Biochemist: The target is a transcription elongation factor GreA/GreB C-terminal domain-containing protein from Roseobacteraceae, with this sequence: MIYSDQSALVLDTNSNEKREYEILKAHSVVCRLSKADKRALAEYLEHANHVGKSFYLALSRLISGKLHYAPDLDGTSPSHATATGGSQITFAIDKLRTQKGRLVYHEDYNPRHDDINMASLLGSTLTGMKPGQTAPFLQADGSFREVHLISVDH

The starting minibinder is: GEEERRREILRRAAEVVAIFRPEAAELRAELEEEAKESERGRRRLRNLFKAEEAFFAIVKERPERIAAMTKEDVIEYLGSMTLP

Computed backbone of the complex, before any changes:
Amino acid sequence: MIYSDQSALVLDTNSNEKREYEILKAHSVVCRLSKADKRALAEYLEHANHVGKSFYLALSRLISGKLHYAPDLDGTSPSHATATGGSQITFAIDKLRTQKGRLVYHEDYNPRHDDINMASLLGSTLTGMKPGQTAPFLQADGSFREVHLISVDH
Amino acid sequence: GEEERRREILRRAAEVVAIFRPEAAELRAELEEEAKESERGRRRLRNLFKAEEAFFAIVKERPERIAAMTKEDVIEYLGSMTLP
């Protein structure tokens, strides 16, 4: 179970919706999604769309951006390992301490392990990123933190 | 020292448990109604029981991980764990 020890600022959601969309789009265009991860994210989006709570709304906006704008990860990818389901990843939130965990599909997630649930805001953000990238990390209240992907290992 | 750090961890974990219980109870009531209507709802309710079991196991075994959670972390944990 991965935790954050920092509070996010409350933002005016009406004035931020267009800005949020553009931030998520810019993040998504630099990600690359495997076929398996696209299928998983599409399933999570379908389920989140049926619930009107802030977490599910944020998750839906994040995943929708990734599915619409992230190019496919093909089998000829260059020297950088892309974060996919099953990857062991090392990252830092807001330049704080380095954290490590395995990115897993929702059905495989075990909170008693150092797993990162792909169906979480953090897991969905990290999916498709490459080492060295820094991404806006959407929170349930619509604010953004920052996540930096340090390394990926399979 | 070390004893003071341990007591603070347990105190903070208890605070997080106090946040978790009403959030989980509210979600349980919602999912019990969904479970009457669909297999999707029944799966979500089973996943809530798993989320609760895991949370309290971690409180017992690794309370420092619970002590670090915010209310938003609790909400995200319950929300993500109860996807079907």
């Amino acid at each position: 179970m991965i935790y954050s020890d920092q509070s996010a600022l409350v933002l005016d959601t009406n004035s931020n919706e267009k800005r949020e969309y553009e931030i998520l789009k810019a993040h998504s265009v630099v990600c690359r999604l495997s076929k398996a991860d696209k299928r998983a994210l599409a399933e999570y989006l379908e389920h989140a769309n049926h619930v009107g709570k802030s977490f599910y709304l944020a998750l839906s906006r994040l995943i929708s951006g990734k599915l619409h704008y992230a190019p496919d990860l093909d089998g000829t990818s260059p020297s950088h390992a892309t974060a996919t389901g099953g990857s062991q990843i090392t990252f830092a939130i807001d330049k704080l301490r380095t954290q490590k965990g395995r990115l897993v599909y929702h059905e495989d997630y075990n909170p008693r392990h150092d797993d990162i649930n792909m169906a979480s805001l953090l897991g969905s953000t990290l999916t498709g990123m490459k080492p060295g990238q820094t991404a806006p990390f959407l929170q349930a209240d619509g604010s953004f933190r920052e996540v930096h992907l340090i390394s990926v290992d399979h | 020292g070390e004893e003071e750090r341990r007591r603070e961890i347990l105190r903070r974990a208890a605070e997080v448990v106090a946040i978790f219980r009403p959030e989980a109870a509210e979600l349980r009531a919602e999912l019990e109604e969904e479970a009457k209507e669909s297999e999707r709802g029944r799966r979500r309710l089973r996943n809530l029981f798993k989320a609760e079991e895991a949370f309290f196991a971690i409180v017992k075994e690794r309370p420092e991980r619970i002590a670090a959670m915010t209310k938003e972390d609790v909400i995200e944990y319950l929300g993500s764990m109860t996807l079907p």

Structural biologist: Every structure and outcome we discuss is a computational prediction, and none comes from an experiment.

Biochemist: What does P84F do, at the binder's C-terminus?

Structural biologist: Predicted affinity rises. Pro84 rests only against the target's His47, whereas Phe84 also reaches Glu43, Tyr44 and His106. The binder's neighbouring Leu83 gains contact with the target's Tyr44 and Ala48. The larger ring probably covers surface that proline leaves exposed. This variant becomes the parent.

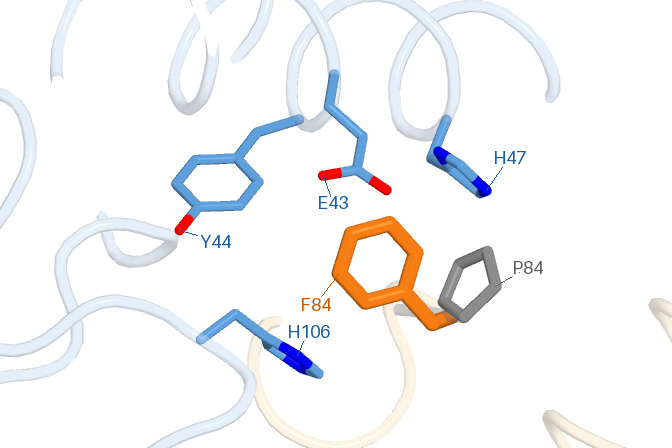
P84F beside the target's Glu43, Tyr44, His47 and His106, with the old side chain gray, the new one orange and target residues blue. Each close-up shows one of several predicted models, with close polar atoms joined by dashes; the text follows the consensus of the predictions, so the two can differ.

Biochemist: How about R65L, in the binder's third helix?

Structural biologist: It is predicted to weaken binding. Arg65 hydrogen-bonds to the backbone of the target's loop at Pro111, Arg112 and His113, while Leu65 makes no lasting contact. Exposed backbone carbonyls suit a long hydrogen-bond donor, and leucine has no such group, which likely explains the loss. Arg65 stays.

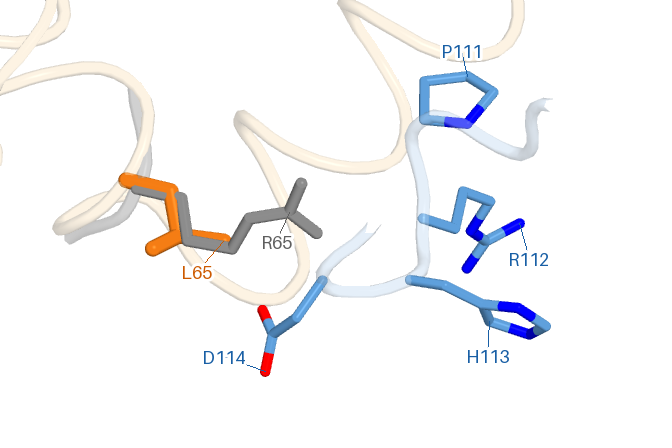
R65L with the target's Pro111, Arg112, His113 and Asp114.

Biochemist: And E26W, in the first helix?

Structural biologist: That scores level with the parent and is not kept. Glu26 forms a salt bridge with the target's Lys53, and tryptophan gives it up without finding a stable partner. The binder's Arg40 picks up contact with the target's His50, but there is no net gain.

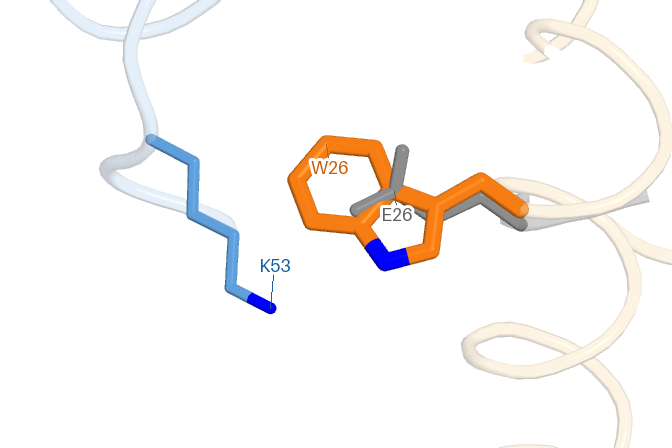
E26W and the target's Lys53.

Biochemist: What happens with E76V, in the fourth helix?

Structural biologist: The replacement is predicted to be neutral, so the parent stands. Glu76 lies against the target's Phe55, Ser120 and Leu121, hydrogen-bonding to Ser120 and the backbone of Leu121 and Leu122. Valine retains only the packing against Phe55 and Ser120. Meanwhile, the binder's Glu72 settles against the target's Gln139 and Ala140 and escapes a close approach to the similarly charged Asp141, which may offset the lost bonds.

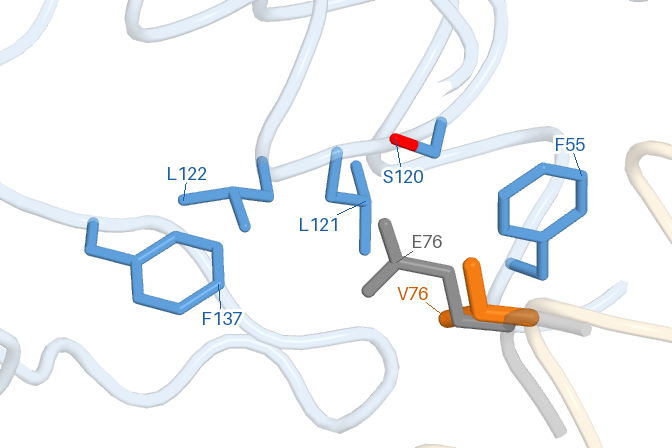
E76V among the target's Phe55, Ser120, Leu121, Leu122 and Phe137.

Biochemist: Next door, what about I75V?

Structural biologist: Predicted affinity holds steady. Both isoleucine and valine only graze the target's Phe55 and Ala140, so removing a methyl group seems to cost little. The parent keeps Ile75.

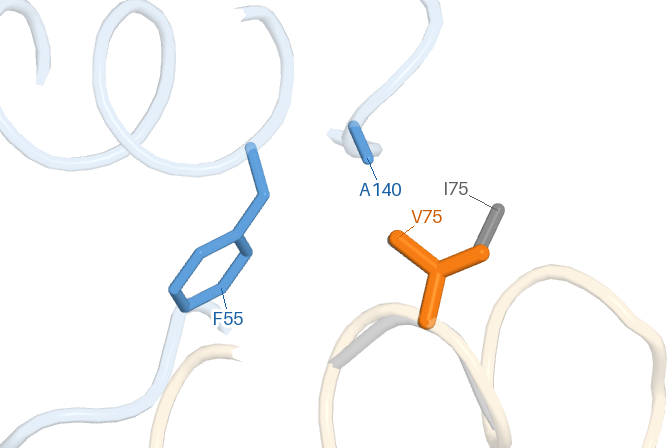
I75V near the target's Phe55 and Ala140.

Biochemist: What does F84Y do at the terminus?

Structural biologist: It scores about the same as the parent, which keeps Phe84. Tyrosine meets the same target residues, Glu43, Tyr44, His47 and His106, and its hydroxyl adds no hydrogen bond. The shared aromatic ring appears to be what matters.

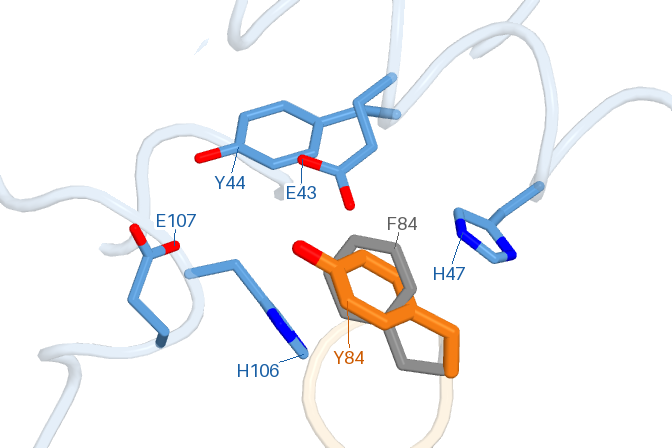
F84Y with the target's Glu43, Tyr44, His47, His106 and Glu107.

Biochemist: How does E26T fare?

Structural biologist: It is predicted to be neutral and is set aside. Threonine, short and uncharged, loses the salt bridge to the target's Lys53 and forms nothing steady instead. The binder's Arg40 moves its hydrogen bond from the backbone of the target's His47 to His50, with no evident consequence.

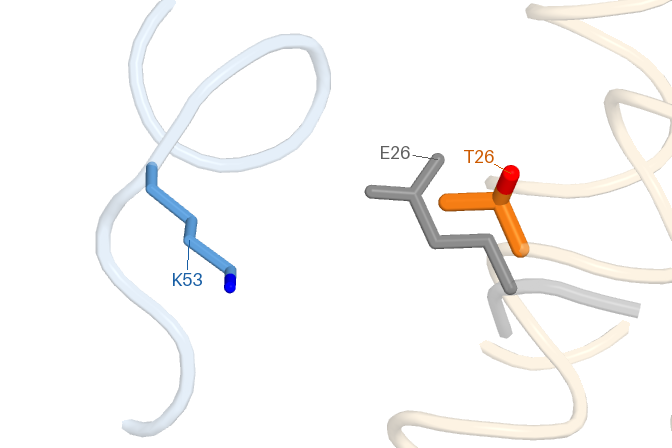
E26T and the target's Lys53.

Biochemist: And E76D, in the fourth helix?

Structural biologist: This is predicted to boost binding. Aspartate loses glutamate's hydrogen bond to the target's Ser120, but preserves those to the backbone of Leu121 and Leu122, along with the packing against Phe55, Ser120 and Leu121. The binder's Glu72 also gains contacts with the target's Gln139, Ala140 and Asp141.

Valine produces a similar Glu72 shift without a gain, so that shift alone is an unlikely explanation. My inference is that a shorter side chain helps when it can still accept hydrogen bonds from the backbone amides. The new parent carries P84F/E76D.

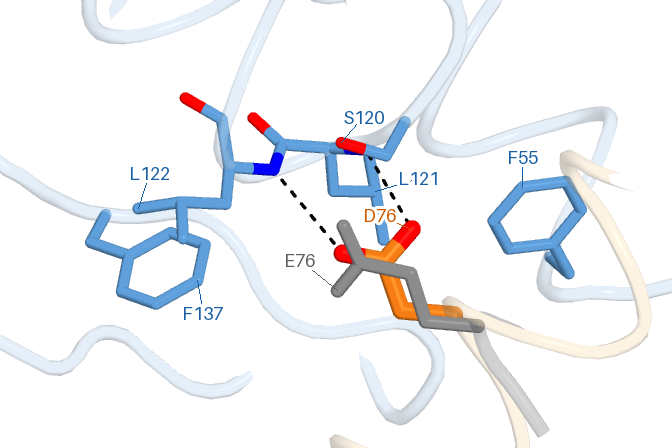
E76D among the target's Phe55, Ser120, Leu121, Leu122 and Phe137.

Biochemist: A turn further along that helix, what does S80L do?

Structural biologist: Predicted affinity falls sharply, and Ser80 stays. Serine sits against the target's Ser120, and its backbone hydrogen-bonds to His106. Leucine lacks that bond and lies against Phe55, Asn117, Ala119 and Ser120. Elsewhere, the binder's Glu26, Arg44 and Ala54 lose their links to the target's Lys53, Tyr56 and Pro111, respectively. A branched, nonpolar side chain may fit this partly polar spot poorly and unsettle the wider interface.

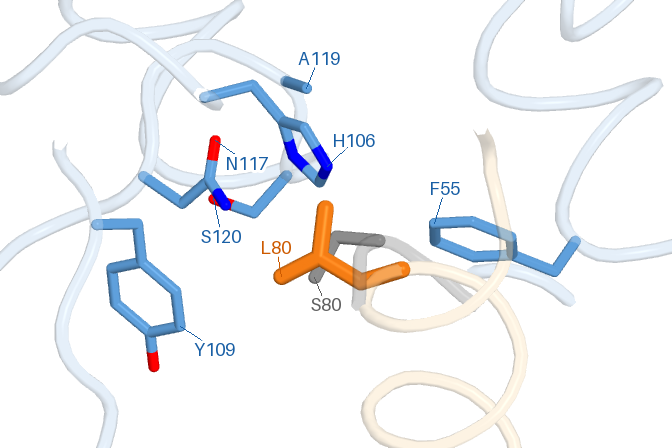
S80L with the target's Phe55, His106, Tyr109, Asn117, Ala119 and Ser120.

Biochemist: What about R40K, in the second helix?

Structural biologist: Predicted binding is essentially unchanged, and so is the parent. Arg40 hydrogen-bonds to the backbone of the target's His47, which lysine merely brushes. The bond from the binder's Thr82 to the target's Tyr56 also disappears, apparently at little cost.

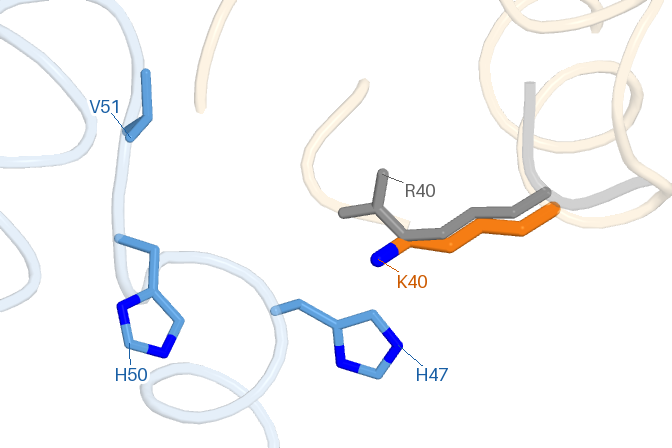
R40K near the target's His47, His50 and Val51.

Biochemist: And reversing that charge, with R40E?

Structural biologist: That scores on a par with the parent and is not adopted. Glutamate loses the bond to the target's His47 and makes no steady contact. The binder's Arg65, Asp76 and Thr82 also lose contacts with the target's Arg112, Phe55 and Tyr56, respectively. The contacts don't explain why all this is tolerated, but position 40 seems not to need a positive charge.

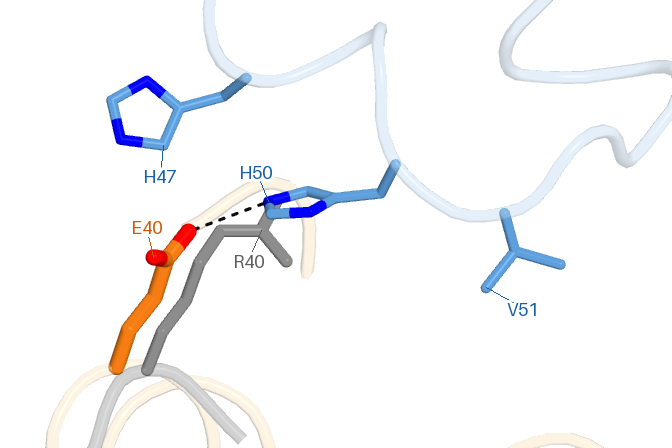
R40E near the target's His47, His50 and Val51.

Biochemist: What comes of A68F, in the third helix?

Structural biologist: The replacement is predicted to be neutral, so Ala68 remains. Alanine hardly reaches the target's Arg97, and phenylalanine gets no better hold. An aromatic ring can stack against arginine, but the geometry here apparently doesn't encourage it.

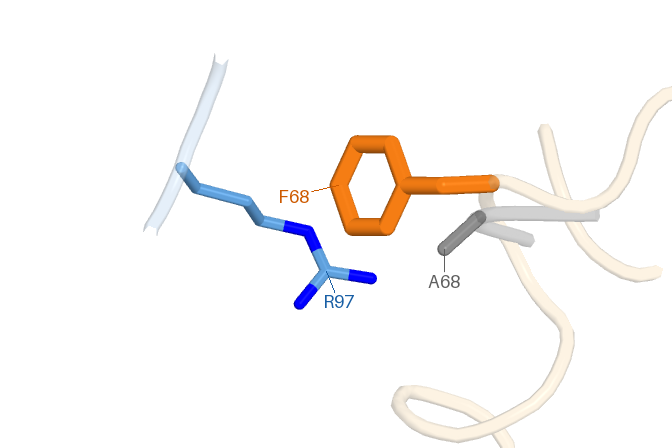
A68F and the target's Arg97.

Biochemist: How does E26D compare with the parent?

Structural biologist: It scores neither above nor below it, and Glu26 stays. Aspartate keeps the charge but loses the salt bridge to the target's Lys53, presumably through shorter reach. The binder's Arg65 also drops its bond to the target's Arg112 backbone. With tryptophan, threonine and aspartate all tolerated, this salt bridge looks dispensable.

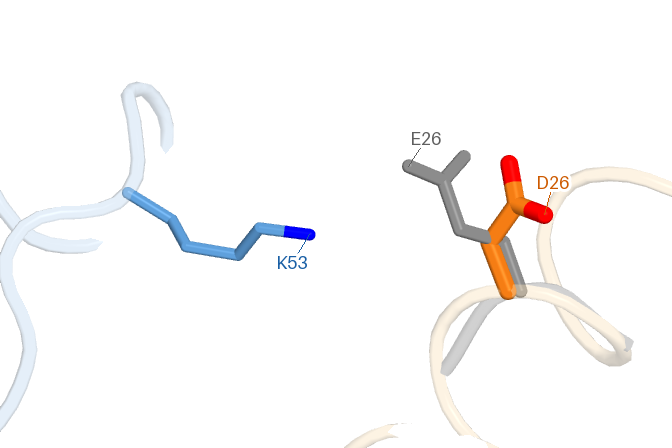
E26D and the target's Lys53.

Biochemist: What about E72G, in the fourth helix?

Structural biologist: Predicted affinity barely moves, and the replacement is not kept. Glu72 touches the target's Gln139 and Asp141 and hydrogen-bonds to the backbone of Ala140, while glycine only skims Gln139. The binder's Glu26 also parts from the target's Lys53. Removing the repulsion between Glu72 and Asp141 may balance the lost contacts.

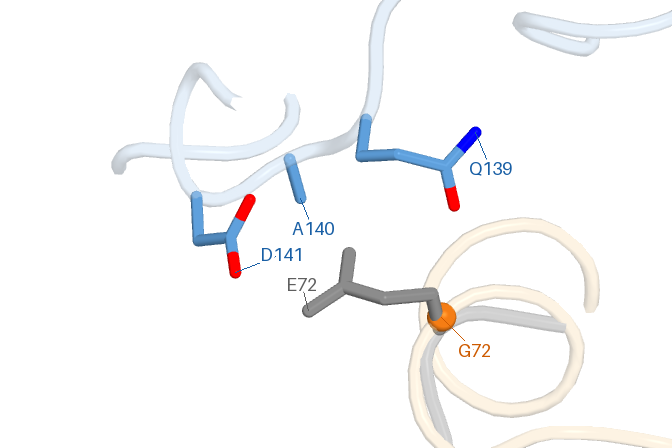
E72G with the target's Gln139, Ala140 and Asp141.

Biochemist: And S80H, in the same helix?

Structural biologist: It is predicted to be neutral, leaving Ser80 in the parent. Histidine loses the backbone bond to the target's His106 but keeps Ser120, reaches Tyr109, and both packs against and hydrogen-bonds to Asn117. The binder's Glu26 and Ile75 lose touch with the target's Lys53 and Phe55, respectively. Size alone therefore doesn't explain leucine's predicted penalty. A flat, polar ring probably suits this spot better.

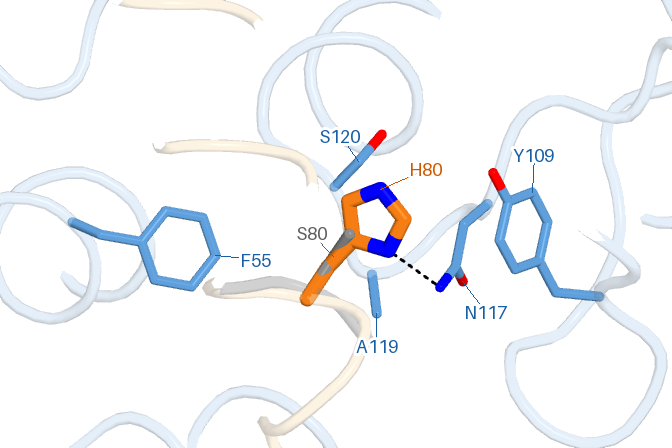
S80H with the target's Phe55, Tyr109, Asn117, Ala119 and Ser120.

Biochemist: What does E61R do, in the second helix?

Structural biologist: It scores much like the parent and is not carried forward. Glu61 forms a salt bridge with the target's Arg112, whereas Arg61 has no steady partner, and the binder's Ala57 loses its contact with Arg112 too. The flexible arginine may simply turn toward solvent and avoid repulsion.

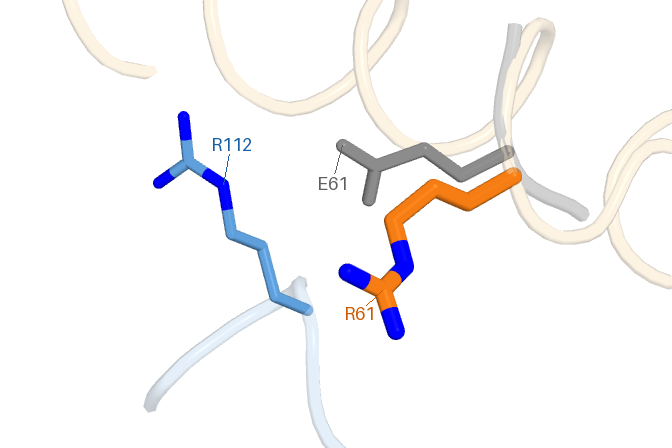
E61R and the target's Arg112.

Biochemist: Which design comes out best overall?

Structural biologist: The one carrying P84F/E76D, which scores far above the starting design and has a confidently predicted interface. Its sequence is: GEEERRREILRRAAEVVAIFRPEAAELRAELEEEAKESERGRRRLRNLFKAEEAFFAIVKERPERIAAMTKEDVIDYLGSMTLF

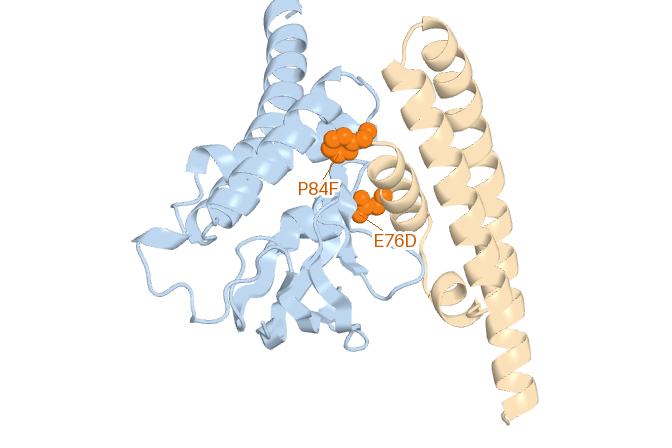
The final complex, with the target pale blue, the binder pale orange and side chains that differ from the start as orange spheres.

Biochemist: So what does this target want from a binder?

Structural biologist: The predictions favor an aromatic ring at binder position 84, phenylalanine or tyrosine, against the target's Glu43, Tyr44, His47 and His106. At 76 they favor aspartate, a short acceptor for the backbone of the target's Leu121 and Leu122. At 65 they favor arginine, bonding to the target's backbone from Pro111 to His113 and, in the final model, pairing with Asp114. Position 80 accepts the polar serine or histidine.

The binder's Ile58, Tyr77 and Met81 also pack around the target's Pro111, and its Leu83 lies against the target's Tyr44 and Tyr56, though no variant tests them. Binder positions 26, 40, 61, 68, 72 and 75 tolerate the replacements tried, so a modelled salt bridge or hydrogen bond need not be an important one. What the predictions argue against is leucine in place of a polar side chain at 65 and, above all, at 80.